Client: What chemical problem does this site on a CUB domain of human cubilin pose for a nanobody?

Consultant: It mixes exposed hydrophobic side chains and prolines with acidic residues, so a binder has to cover greasy surface while accommodating the charges beside it. All structures and outcomes discussed here are computed, not measured.

Client: The target is: CGGILTGPYGSIKSPGYPGNYPPGRDCVWIVVTSPDLLVTFTFGTLSLEHHDDCNKDYLEIRDGPLYQDPLLGKFCTTFSVPPLQTTGPFARIHFHSDSQISDQGFHITYLTS

The starting nanobody is: EVQLVESGGGLVQPGGSLRLSCAASGFTYDNYYDSWVRQAPGKGLEWIGRILDSGRIFYNPSLKSLVTISRDNSKNTLYLQMNSLRAEDTATYYCARLDWYLSDGLLNIKEYWGQGTTVTVSS

A model of the two together, with the target as the first chain:
Amino acid sequence: CGGILTGPYGSIKSPGYPGNYPPGRDCVWIVVTSPDLLVTFTFGTLSLEHHDDCNKDYLEIRDGPLYQDPLLGKFCTTFSVPPLQTTGPFARIHFHSDSQISDQGFHITYLTS
Amino acid sequence: EVQLVESGGGLVQPGGSLRLSCAASGFTYDNYYDSWVRQAPGKGLEWIGRILDSGRIFYNPSLKSLVTISRDNSKNTLYLQMNSLRAEDTATYYCARLDWYLSDGLLNIKEYWGQGTTVTVSS
């Protein structure tokens, strides 16, 4: 799971989707596009095991390619999320699962524009 | 050989204005963007805004009313205009450039920072 994504659009899914995601995973995707374009995420499915402070299972999206870049959102529960857009040609997507109960996971799509 | 140099900092009274400059030299990559970032004493870094190669500009929403970013390509210089300054805007102001390229599916990123210019807002 994870990798460098260079297409003008695509989808990103938890490992095992549409089945439950495995425990103990860290998946990192980096979307990179032309320097003049932005990345917009649309959420399809988002169903992660809920915990306080999103410190067990989570999906994290950052505005930039680096792990310290500004956070666009961190998600650890089931709810509707409006589209998110970066302010540059990169996005970093990190999925983390711990060693405990899992859920269906996530399916998000991105478009560069 | 590669440099970003900020200038224009200093002491200014509350309500005053200041224009910071960032001169870039020695860069050869085609894929880049530039940012202004500040750090108040004892605080973390706060992103101010970003200008893409195309000239598109994005601002931190909490600072948008206070700042304007511009660029003069003939001088290879980035500007930050600050207005209606308050004591809380006291900080060291940095410009930064992120360059990148792809080689056989590997993403190579380089981040460059200037040394910063200090702005003090005080009566």

Numbering runs sequentially along each chain, not by an antibody scheme. Each round is compared with the baseline, the best design so far. Is R56Y/L102F tolerated without loss of affinity?

Consultant: No, predicted affinity falls sharply, and the baseline stays. The binder's R56 in CDR2 rests against target L38, and its L102 in CDR3 against target V32. With both made aromatic, no reliable bound arrangement emerges. The rings may be too bulky, but neither substitution can be blamed alone.

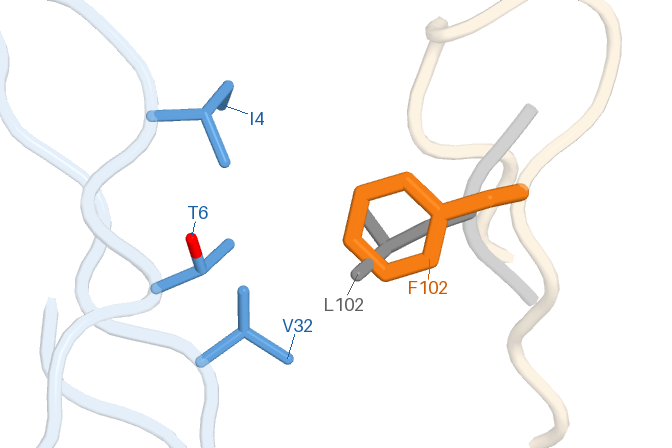
L102F near target I4, T6 and V32, with the old side chain gray, the new one orange and target residues blue. Each close-up shows one of several predicted models, with close polar atoms joined by dashes; a bond that most other predictions lack is treated as absent in the text.

Client: Is L106Y likely to strengthen binding?

Consultant: Yes, it is predicted to, and it enters the baseline. Neither leucine nor tyrosine at this CDR3 position keeps a steady hold on the target. Elsewhere, binder E111 comes near target D69, a pairing of like charges that should not help, so the contacts do not explain the gain.

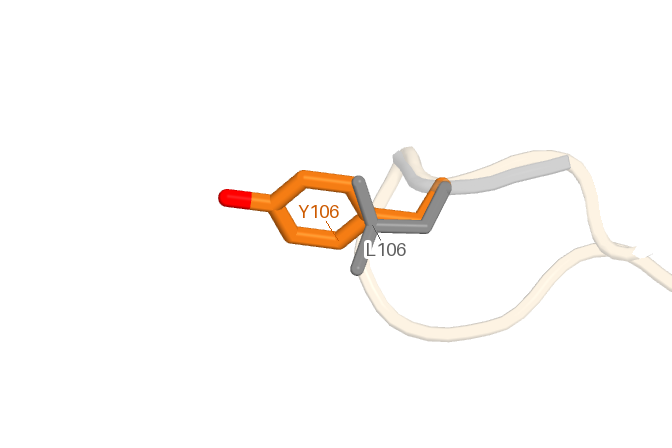
L106Y, with no target residue near enough to show.

Client: Which label fits I57A/N108D: beneficial, detrimental or neutral?

Consultant: Beneficial, by prediction, and both substitutions carry forward. Position 57 in CDR2 and position 108 in CDR3 make no lasting target contact before or after. Binder I109 gains contact with target F90, while binder W47 leaves target P70. The loops may settle differently, though the credit cannot be divided.

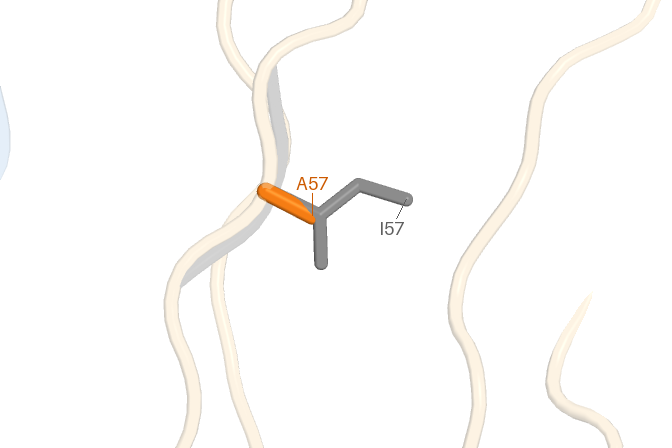
I57A, with no target residue close enough to draw.

Client: In which direction does R50N/L107I shift affinity?

Consultant: Steeply downward in the prediction, so the pair is dropped. In the baseline, R50 in CDR2 forms a salt bridge with target D63 and a hydrogen bond to target T87, while L107 in CDR3 lies against target I4 and F90. The variant cannot be placed with confidence. Lost charge, altered branching or both could be responsible.

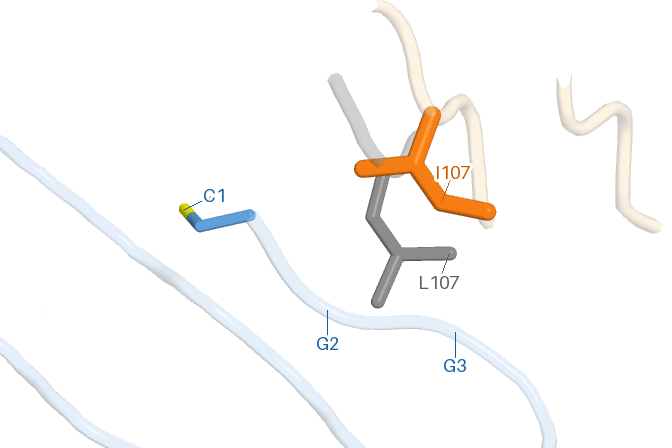
L107I near target C1, G2 and G3, with the old binder laid onto the new pose.

Client: If L52M were adopted, would it be worth keeping?

Consultant: No, modelled binding declines, so leucine stays. In CDR2, L52 touches target G88, and the longer methionine also reaches target P35, D36 and P89. However, binder R50 loses its salt bridge to target D63, and binder F58 and L98 lose target T87 and L66 respectively. The wider reach seems to come at the cost of more useful interactions.

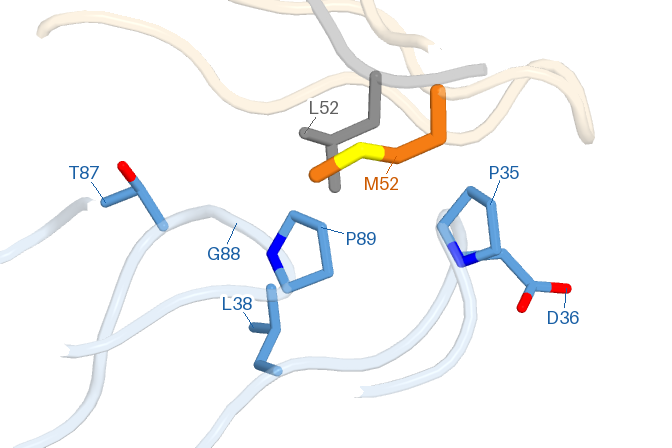
L52M with target P35, D36, L38, T87, G88 and P89.

Client: Is the binder improved by N31V/W100M?

Consultant: It appears not; predicted binding is far worse, and neither is kept. Binder N31 in CDR1 meets target P35, and W100 in CDR3 spans target P35, P89 and F90. Afterward there is no dependable complex. Flat aromatic rings suit proline and phenylalanine, so losing tryptophan is a plausible cause, but this round does not isolate it.

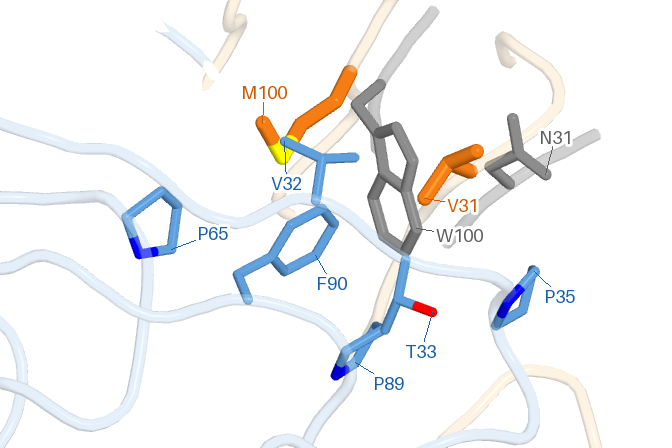
N31V/W100M with target V32, T33, P35, P65, P89 and F90.

Client: Is D53L tolerated without loss of affinity?

Consultant: Yes, and computed affinity even improves, so it joins the baseline. In CDR2, aspartate only grazes target P35, whereas leucine sits against it. Binder S54 gains hydrogen bonds to target D36, and binder R50 gains one to the backbone of target D63. The benefit could come from nonpolar contact or from removing a negative charge near target D36.

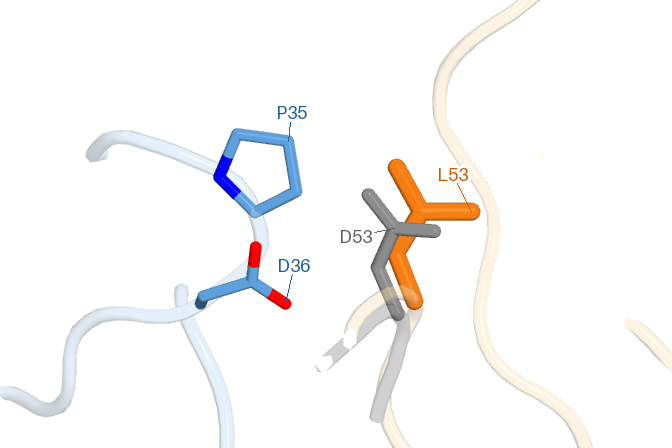
D53L beside target P35 and D36.

Client: Is W100V likely to strengthen binding?

Consultant: No, it is expected to weaken it, and tryptophan stays. Valine touches target V32 and F90 but gives up target P35 and P89. Binder R50 and S54 also shed some hydrogen bonding. A small branched side chain probably cannot cover the prolines as the broad indole does.

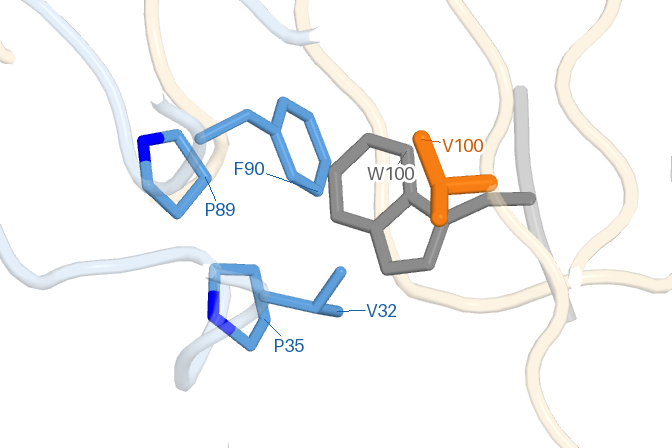
W100V with target V32, P35, P89 and F90.

Client: Is S103E/K110R beneficial, detrimental or neutral?

Consultant: Neutral in the prediction, so the baseline holds. Neither CDR3 position engages the target steadily, with old or new side chains, which may be why the added acid and the exchanged base matter little. Contacts shift elsewhere, including binder N31 leaving target P35, with little net effect.

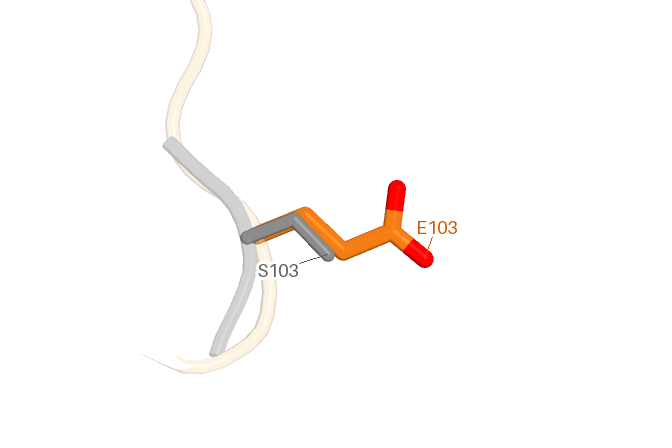
S103E, with no target residue within drawing distance.

Client: Which way does L53S/I109L move affinity?

Consultant: Neither way; predicted affinity is about the same, and the pair is not carried forward. In CDR3, leucine at 109 covers target P65 and F90 just as isoleucine does. Serine at 53 trades contact with target P35 for a hydrogen bond to target D36. Both may be harmless, or their effects may cancel.

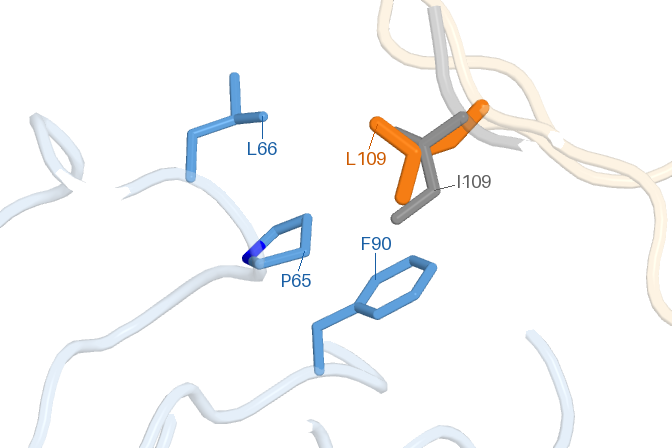
I109L, from the L53S/I109L variant, with target P65, L66 and F90.

Client: Would I109L alone be worth keeping?

Consultant: Not especially; modelled binding barely changes, so isoleucine stays. Either isomer supplies nonpolar contact with target P65 and F90. Together with the previous round, this suggests that serine serves about as well as leucine at binder position 53. The gain from D53L therefore probably owes more to removing aspartate than to adding a hydrophobe.

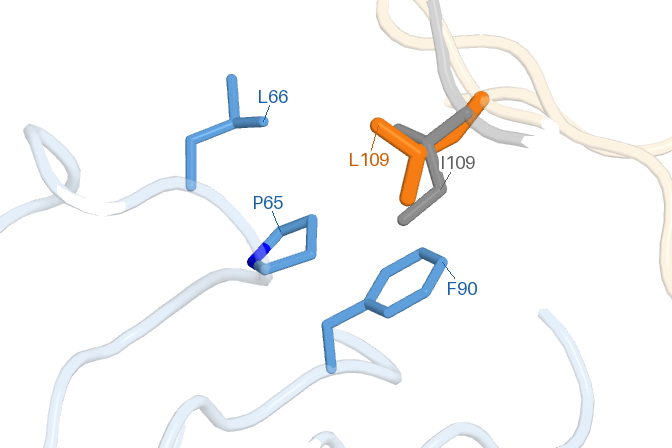
I109L with target P65, L66 and F90.

Client: Does R50N by itself improve the binder?

Consultant: It appears not; predicted binding worsens, and arginine is retained. Asparagine still hydrogen-bonds to target T87, now including its backbone, but loses both the salt bridge and the backbone hydrogen bond to target D63. Arginine's length and charge seem to matter. The decline is milder than with R50N/L107I, hinting that L107I adds harm, although the baselines differ.

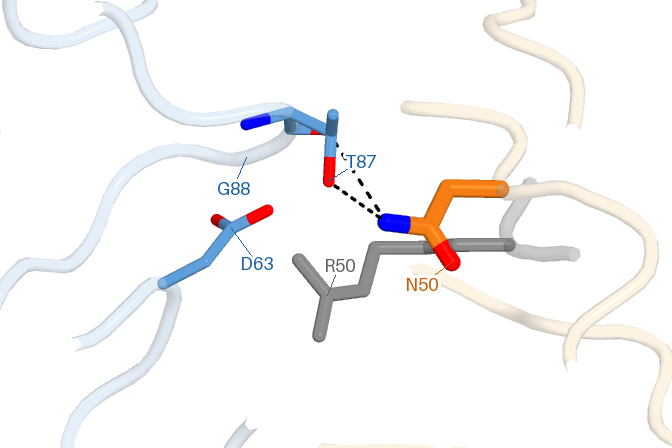
R50N with target D63, T87 and G88.

Client: Is W100L tolerated without loss of affinity?

Consultant: No, the computed loss is large, and the baseline is unchanged. Tryptophan covers target P35, P89 and F90, whereas the leucine variant finds no convincing placement. It fares worse than the smaller valine, so size alone cannot explain the order, and the contacts leave that difference open.

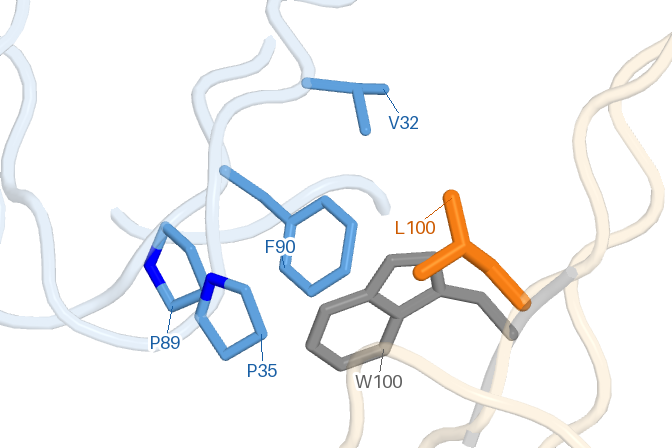
W100L with target V32, P35, P89 and F90.

Client: Is E111S likely to strengthen binding?

Consultant: No, it is predicted to be neutral, so glutamate stays. In CDR3, E111 leans on target L66 and hydrogen-bonds to target Q68, but lies near the negative target D69. Serine removes that repulsion, yet loses the hydrogen bond and only brushes L66. The gain and losses may balance.

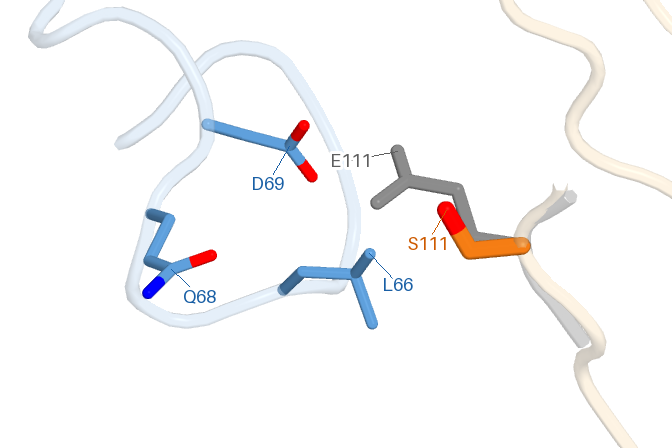
E111S with target L66, Q68 and D69.

Client: Which design ranks highest overall?

Consultant: The one carrying D53L/I57A/L106Y/N108D. It is predicted to bind far better than the start, and its interface is modelled with confidence. Its sequence is: EVQLVESGGGLVQPGGSLRLSCAASGFTYDNYYDSWVRQAPGKGLEWIGRILLSGRAFYNPSLKSLVTISRDNSKNTLYLQMNSLRAEDTATYYCARLDWYLSDGYLDIKEYWGQGTTVTVSS

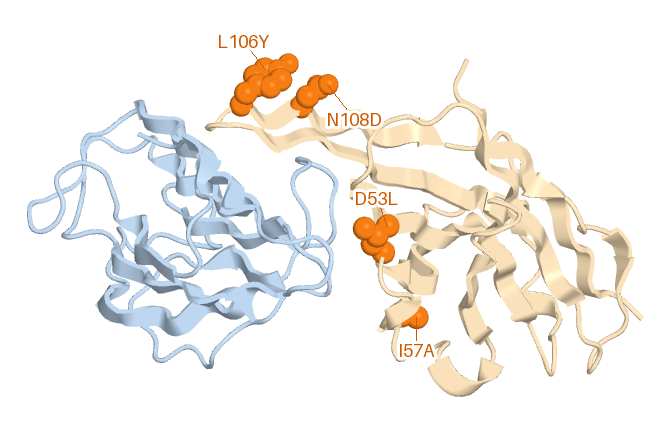
The whole final complex, with the target pale blue, the binder pale orange and side chains that differ from the start as orange spheres.

Client: So what does this target want from a binder?

Consultant: The predictions favor a broad aromatic at binder position 100, tryptophan among those tried, over target P35, P89 and F90. They also favor a long, positive arginine at 50 reaching target D63 and T87. Binder Y33, L98, L107 and I109 surround target F90 with nonpolar surface, while binder F58 and L102 cover target L38 and V32 respectively. Of those supporting positions, only 109 is varied alone, and it accepts leucine too.

Near target D36, they favor an uncharged residue at binder position 53, with S54 alongside for hydrogen bonding. Binder Y106 and the A57/D108 pair are preferred despite lacking steady target contact.

They disfavor aliphatic replacements for binder W100, asparagine at 50, aspartate at 53 and the pair R56Y/L102F. They also disfavor methionine at 52, which touches more of the target than leucine yet ranks lower.